# Mutating a nanobody against a mycobacterial receiver domain

The target is a cyclic-phosphate processing receiver domain-containing protein from Mycobacteriales.

Target sequence: MAPDVVGNRLKFSGRSAPVPVLSPPMKLFVDDLRDPPDTTWTVVRTSAEALEILRSGVLVTDLSLDHDLGGDDTSRPVVLYLAEYGGWPAIVRVHSANPVGIEWLTGMVERYGPGVSR

Starting nanobody: QVQLQESGGGLVQAGGSLRLSCAASRSIDDFFAVNWYRQPPGMQRELVATIFGSGRLKYADSVKGRFTISRDRARNTVYLQMNSLKPEDTGVYYCNAEEVSGSGLEGTEYWGQGTQVTVSS

Structure prediction before any mutation:
Amino acid sequence: MAPDVVGNRLKFSGRSAPVPVLSPPMKLFVDDLRDPPDTTWTVVRTSAEALEILRSGVLVTDLSLDHDLGGDDTSRPVVLYLAEYGGWPAIVRVHSANPVGIEWLTGMVERYGPGVSR
Amino acid sequence: QVQLQESGGGLVQAGGSLRLSCAASRSIDDFFAVNWYRQPPGMQRELVATIFGSGRLKYADSVKGRFTISRDRARNTVYLQMNSLKPEDTGVYYCNAEEVSGSGLEGTEYWGQGTQVTVSS
């Protein structure tokens, strides 16, 4: 921790005005039914909820996608948004059991995004 | 079905320019995106540039400032203007169109046959 201020990374060039208020980076799990593998993930249950977070400017480092989200909802709008507007999480995973959905999501993330992580 | 026909490839010396064309057999307003890919010799295809239906543009870092994607809706044609060409830009350039119909349940992509670009040093 830096000495000039209370134990934080501090008095370097570029730190003066726009030090953001840090939130922990978010790991976002998109699934209407299943819970994530551990409590480090934030869960959303719909494409609309996922989009609200992604549009908010919160830093999302990990995104894990189910395809089917109940009723007519899917995670496809999430991926279409990221393909066009950017802001891809550095790590994207697909955790669906739907083989057509897996192929579609993976294709989009490979074409426009960082590729799918294992 | 959609046909995509690329043209404009050829041999050019480093520092030169080429303009590639991708003529579509259907309105380009129907696509989510029209892309240019390239496949360098012995390597996998890589995305070079995208024009989205909205008009937003994206470029691979390796071509920013040198390549410009554009479209002519009246001719159903997407262009790639390639300036300041380097030997590493050598490859087969493919036009690709991505269609997302309805609620996105029937995504379909279309590929052209490719046009060779060779940049000599």

The site comprises target residues R76, P77, L80, A83, E84, Y85, W104, M108, R111 and Y112 in helices, plus G86 in a loop. Numbering is sequential along each chain rather than by an antibody scheme, and mutations are always in the binder. Nothing here is measured: structures and binding outcomes are all computed. Each design is built on and compared with the current lead, initially the starting nanobody.

## Design 1: E106Y

E106 in CDR3 only grazes target R76. What does a tyrosine do here?

Prediction: Binding is unchanged, and the current lead stays. Y106 makes no lasting target contact, suggesting a peripheral position.

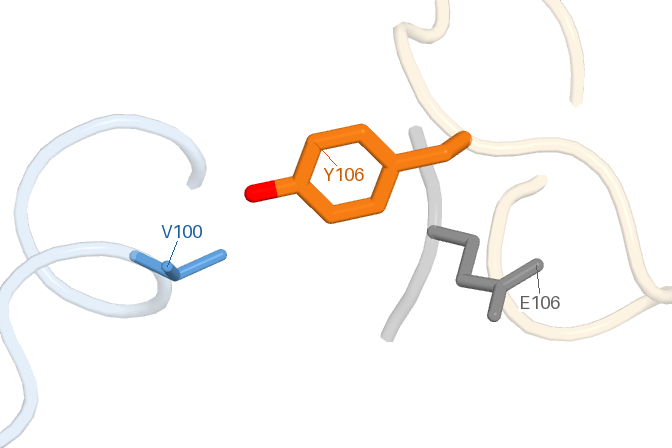
E106Y near target V100, with the old binder laid onto the new pose (old side chain gray, new orange, target blue). Only one of the repeated predictions is pictured each time, with dashes for its possible hydrogen bonds; only those that persist from model to model count as bonds in the text.

## Design 2: F52W/S54L

In CDR2, F52 rests on target A83 and E84, while S54 hydrogen-bonds to E84. How do larger side chains fare?

Prediction: This is a poorer predicted binder. The pose shifts and W52 loses A83, although L54 packs against E84 and Y85 and bonds to E84 through its backbone. The added bulk may fit badly.

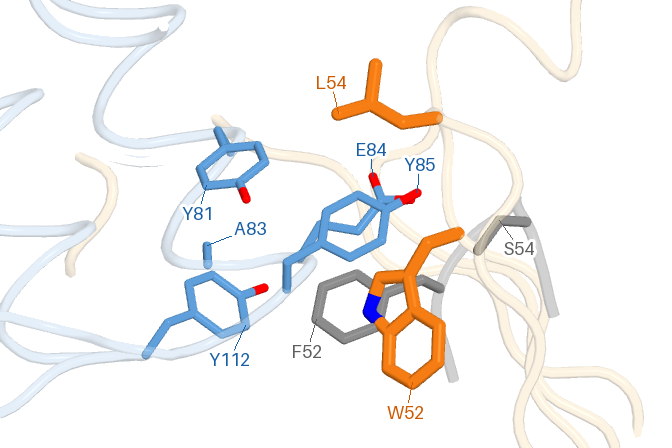
F52W/S54L beside target A83, E84 and Y85.

## Design 3: F32V/S54Y

F32 in CDR1 lies against target L80, A83, E84 and Y112, and S54 bonds to E84. What if one shrinks and the other grows?

Prediction: The pair is predicted to be severely damaging, and no reliable pose emerges. Valine probably cannot span the ring's patch, though Y54 may share the blame.

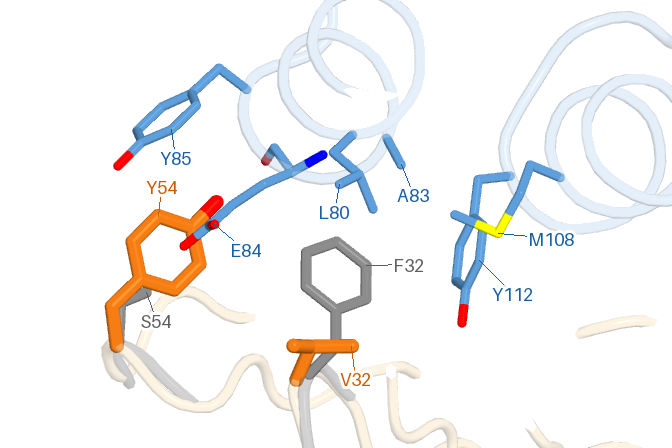
F32V/S54Y laid onto the earlier pose, near target L80, E84 and Y112.

## Design 4: S103G

S103 in CDR3 has no stable target contact. Does removing its side chain matter?

Prediction: The mutation is predicted to be tolerated, with no change of lead. G103 also stays clear of the target, while binder L105 gains a backbone hydrogen bond to target R76 without evident benefit.

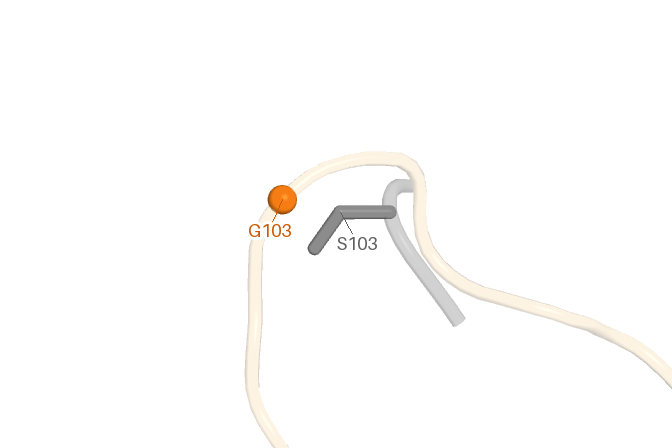
S103G, with no target residue close enough to draw.

## Design 5: F32S/K58L/G104Y

F32 covers the patch around target L80, K58 brushes A83, E84 and Y112, and G104's backbone bonds to R76. What follows from replacing all three?

Prediction: Predicted binding is sharply reduced, and the pose is uncertain. Losing F32's nonpolar surface is a plausible cause, but the mutations cannot be separated.

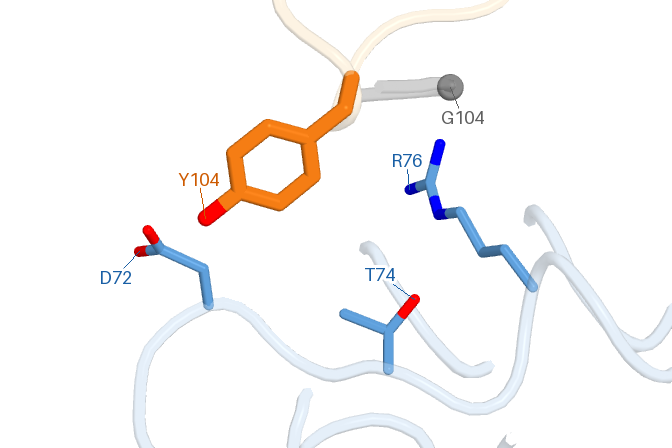
G104Y laid onto the earlier pose, near target D72, T74 and R76.

## Design 6: F32V/F52R

Both phenylalanines press on target A83 and E84. Can valine and arginine take their places?

Prediction: This is a far poorer predicted binder, with no dependable pose. Arginine could in principle pair with E84, but that apparently does not offset removing both rings.

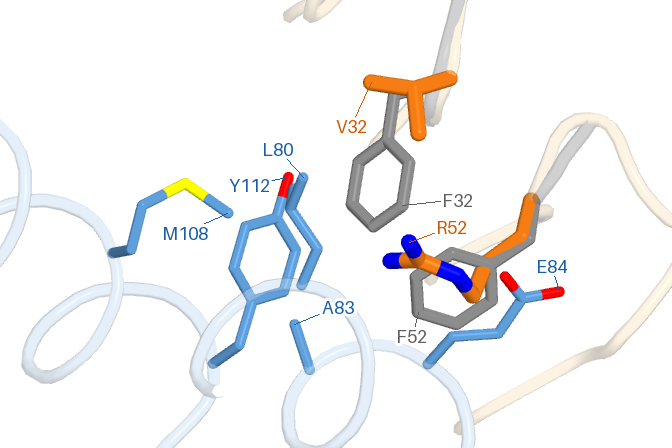
F32V/F52R laid onto the earlier pose, near target L80, A83 and E84.

## Design 7: F52G/G104R

F52 sits on target A83 and E84, and G104 bonds to R76 through its backbone. What happens with glycine and arginine?

Prediction: Binding is about the same, so the current lead stays. G52 loses its contacts, R104 keeps the backbone bond, and the pose shifts. Binder L47 and T50 now pack on target R111 and Y112 respectively, perhaps compensating, though binder E109 loses its salt bridge to R111.

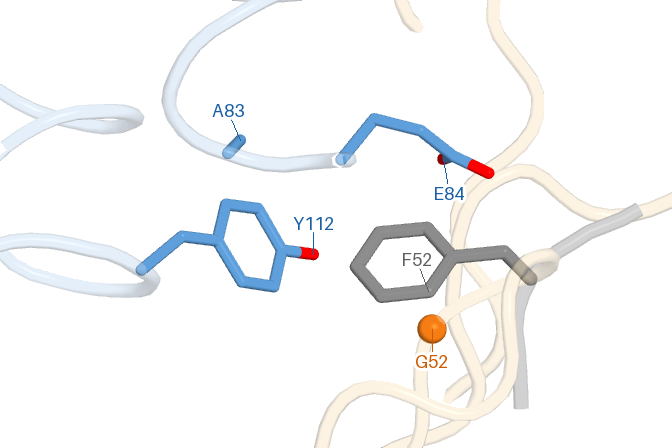
F52G near target A83, E84 and Y112.

## Design 8: F32V/R56N

F32 packs around target L80, and R56 in CDR2 lies along E84 and Y85. How do shorter side chains fare?

Prediction: Predicted binding is greatly reduced, and the binder cannot be placed reliably. F32V has now done badly with three different partners, which suggests the ring matters.

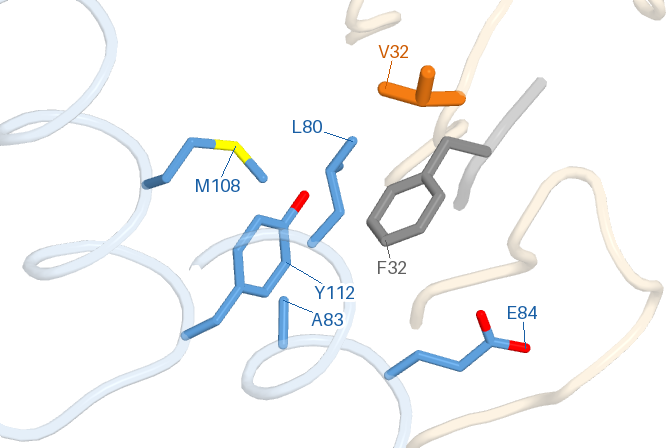
F32V near target L80, A83, E84 and Y112.

## Design 9: N35Y/L105Q/G107S

N35 in CDR1 hydrogen-bonds to target Y112. L105 skims R76, and G107 skims R76 and W104. What does this trio of mutations do?

Prediction: It is predicted to be highly damaging, leaving no trustworthy pose. Tyrosine may be too large for N35's bond to Y112, although no design isolates it.

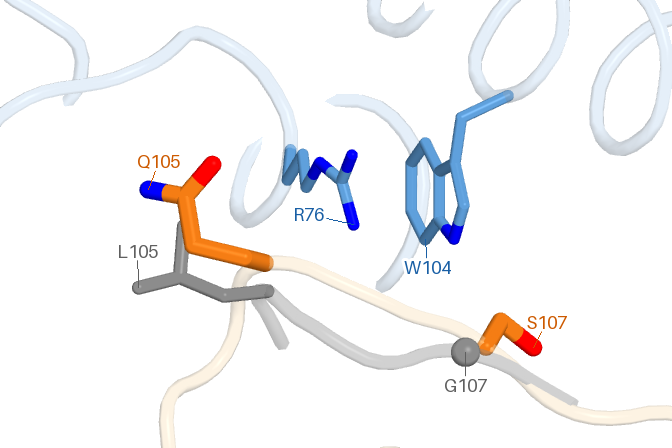
L105Q/G107S laid onto the earlier pose, near target R76 and W104.

## Design 10: E98L/E106D

E98 in CDR3 packs on target M108, salt-bridges R111 and hydrogen-bonds to Y112, while E106 grazes R76. What comes of leucine and a shorter acid?

Prediction: Predicted binding is improved, and this becomes the current lead. L98 keeps only the M108 contact, and D106 still grazes R76. Binder Y37 now bonds to target R111, T50 packs on Y112, and S54 adds a backbone bond to E84. Leucine may suit the nonpolar methionine better than a charge does, though either mutation could contribute.

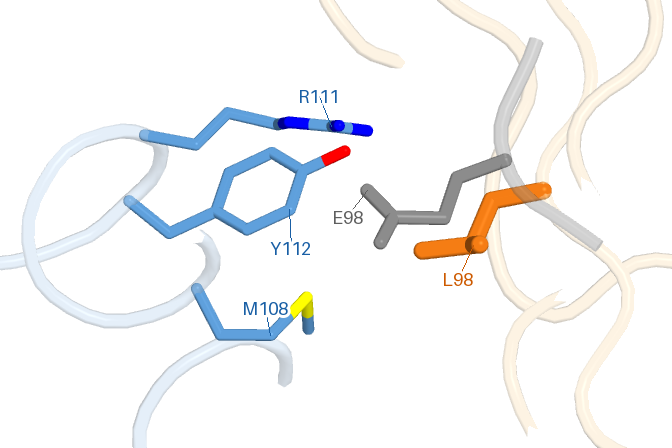
E98L beside target M108, R111 and Y112.

## Design 11: R56Y/N96R

R56 bonds to the backbone of target A83 and E84 and packs on Y85, while N96 barely reaches R111. How do tyrosine and arginine compare?

Prediction: Predicted binding is much reduced, with no credible pose. R96 would put a positive charge near target R111, so repulsion is one possible cause.

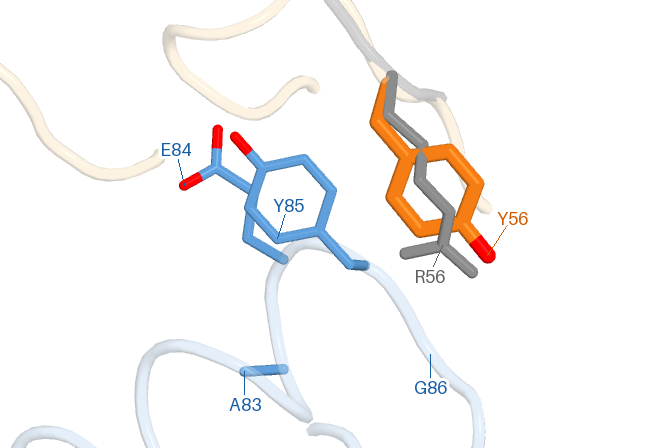
R56Y laid onto the earlier pose, near target A83, E84 and Y85.

## Design 12: F52Y/S54D/L98M

F52 contacts target A83, E84 and Y112, S54 hydrogen-bonds to E84, and L98 meets M108. What effect do these three mutations have?

Prediction: The result is a much poorer predicted binder whose pose is unresolved. D54 would face another acid in E84, a likely but unisolated penalty.

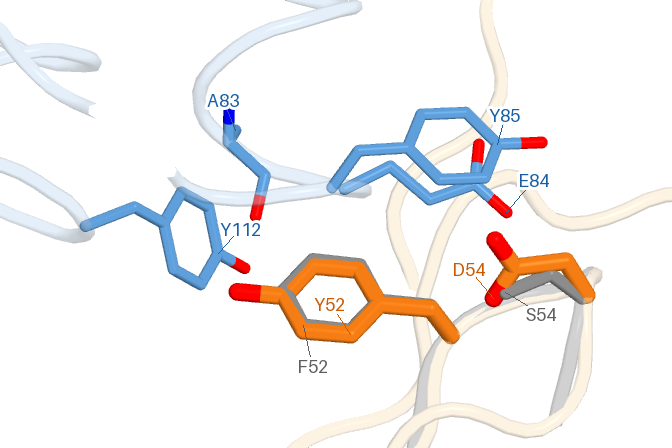
F52Y/S54D laid onto the earlier pose, near target A83, E84 and Y85.

## Design 13: F32N/T50W

F32 packs on target L80, A83 and E84, and T50 on Y112. Can a ring at position 50 substitute for one at 32?

Prediction: The exchange is predicted to be very damaging, and no convincing pose is found. Polar asparagine probably suits L80 poorly, and tryptophan may crowd Y112.

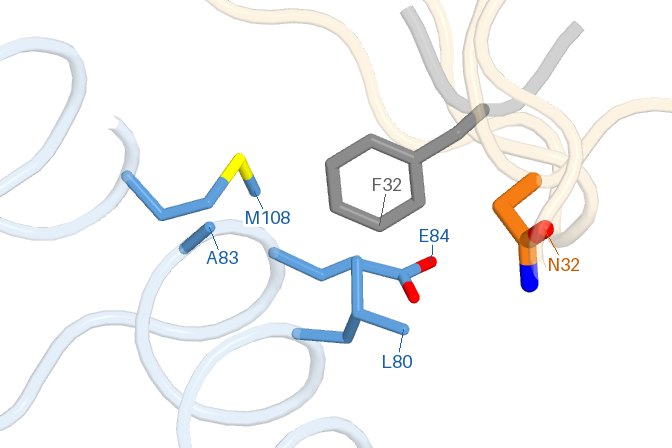
F32N near target L80, A83 and E84.

## Design 14: F52Y/G53N

F52 rests on target A83, E84 and Y112, and G53 just reaches E84. What do added polar groups bring?

Prediction: Predicted binding is strongly reduced. Y52 bonds to the A83 backbone but leaves Y112, and N53 makes no lasting contact. Binder T50 also loses Y112, and S54 loses its packing and backbone bond with E84. One new bond seemingly cannot repay these losses.

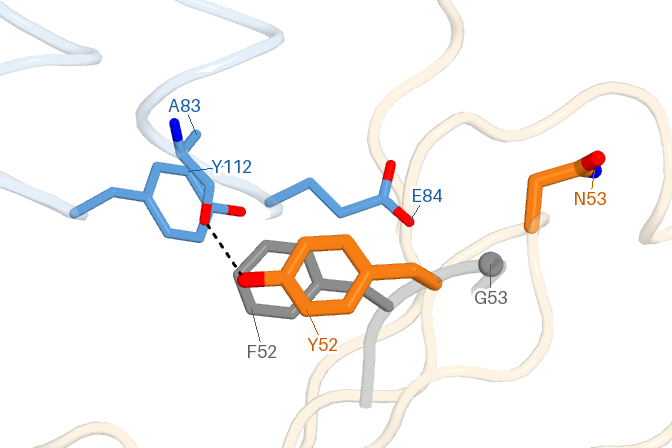
F52Y/G53N beside target A83, E84 and Y112.

## Design 15: G53R

G53 makes only glancing contact with target E84. What does arginine do here?

Prediction: The mutation is predicted to be advantageous and gives a new current lead. R53 still hardly touches E84, and nearby hydrogen bonds rearrange, with more lost than gained. The contacts do not explain the result, though longer-range attraction to E84 is possible.

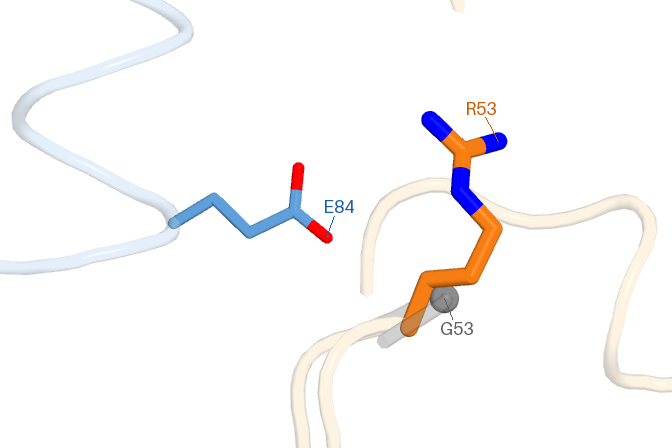
G53R near target E84.

## Design 16: G104S/G107S/E109D

In CDR3, G104's backbone bonds to target R76 and W104, G107 has no stable contact, and E109 salt-bridges R111. How do two serines and a shorter acid fare?

Prediction: This is a better predicted binder and becomes the current lead. S104 merely brushes R76, but S107 packs on and hydrogen-bonds to target W104, and D109 keeps the salt bridge. Binder Y37 regains its bond to R111, and L47 packs on Y112 as K58 loses that packing. The new W104 contact may help, but credit belongs to the trio.

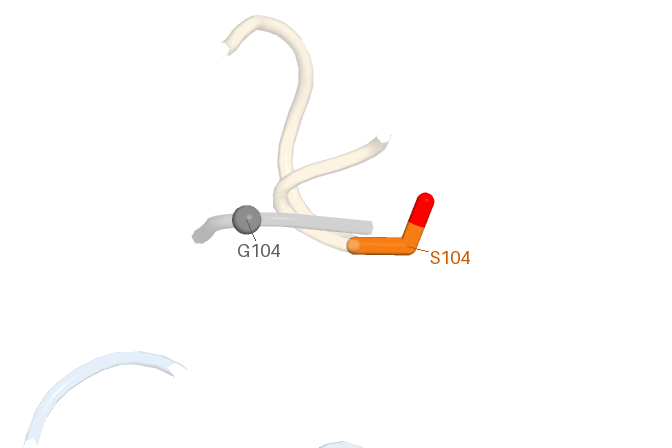
G104S, with the old binder laid onto the new pose and no target residue close enough to draw.

## Design 17: R53A/L98F/V100M

R53 grazes target E84, L98 packs on M108 and Y112, and binder V100 on L80. What happens when the first shrinks and the others grow?

Prediction: Predicted binding is reduced. A53 has no steady contact, F98 trades Y112 for R111, and M100 additionally reaches target W104. Binder L105 loses its packing on L80, and D106 its salt bridge to R76. Bulk may displace CDR3, and losing R53 may also cost.

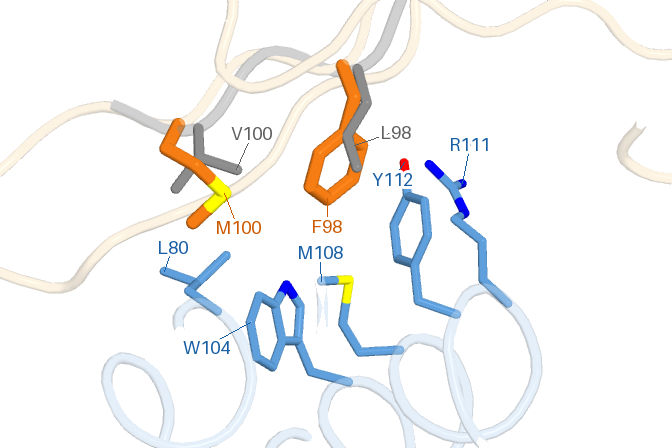
L98F/V100M among target L80, W104, M108, R111 and Y112.

## Design 18: R56W

R56 bonds to the backbone of target E84 and packs on E84 and Y85. Can tryptophan stand in?

Prediction: The swap is predicted to be tolerated, and the current lead stays. W56 keeps only the Y85 packing, suggesting that arginine's charge and hydrogen bond are dispensable here.

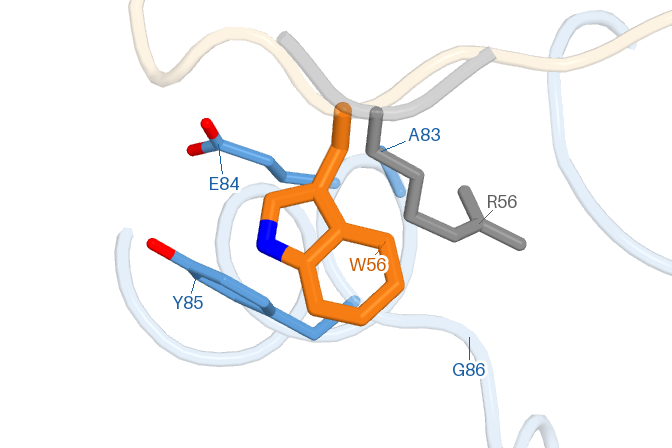
R56W beside target E84 and Y85.

## Design 19: F52H/D109E

F52 packs on target A83, E84 and Y112, and D109 salt-bridges R111. What do histidine and a longer acid do?

Prediction: Predicted binding is greatly reduced. H52 bonds to the A83 backbone instead of packing there, and binder L47 loses Y112. Because E109 keeps the salt bridge, as in earlier leads, the polar ring is the likelier cause.

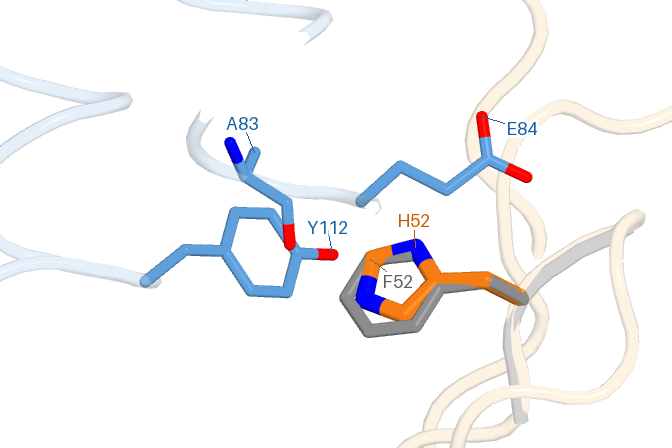
F52H beside target A83, E84 and Y112.

## The final design

Design 16 is the best overall, carrying G53R/E98L/G104S/E106D/G107S/E109D. Its predicted binding is far better than the starting nanobody's, and its interface is modelled with confidence.

Final sequence: QVQLQESGGGLVQAGGSLRLSCAASRSIDDFFAVNWYRQPPGMQRELVATIFRSGRLKYADSVKGRFTISRDRARNTVYLQMNSLKPEDTGVYYCNALEVSGSSLDSTDYWGQGTQVTVSS

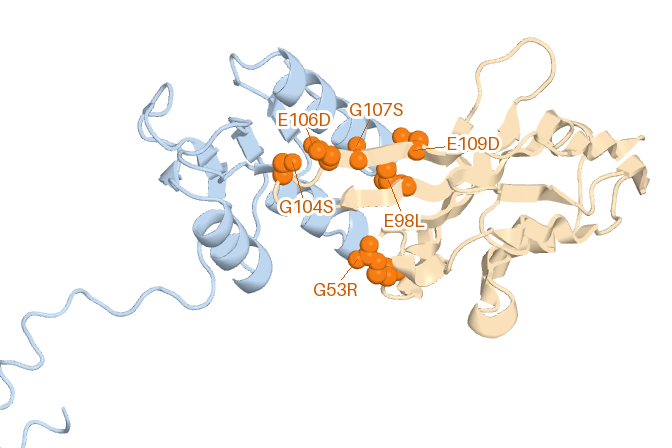
The final complex, with the target pale blue, the binder pale orange and side chains that differ from the start as orange spheres.

## What this target wants from a binder

The predictions favor nonpolar cover for the target's helices: binder F32 over L80, A83 and E84, L98 against M108 and Y112, and V100 and L105 against L80. Every design replacing F32 does far worse, though always with other mutations. Phenylalanine is also the safest choice at 52, where glycine is tolerated with G104R in a shifted pose, and every other replacement appears in a poorer design.

Polar partners complete the modelled interface. Acids at binder 106 and 109 meet target R76 and R111, while N35, Y37, S54 and S107 hydrogen-bond to Y112, R111, E84 and W104 respectively. Arginine is favored over glycine at 53, and position 56 accepts arginine or tryptophan against target Y85.

With less certainty, since these mutations come in combinations, the predictions disfavor extra bulk at binder 35, 50, 54, 98 and 100, an acid facing target E84, and a positive charge beside target R111.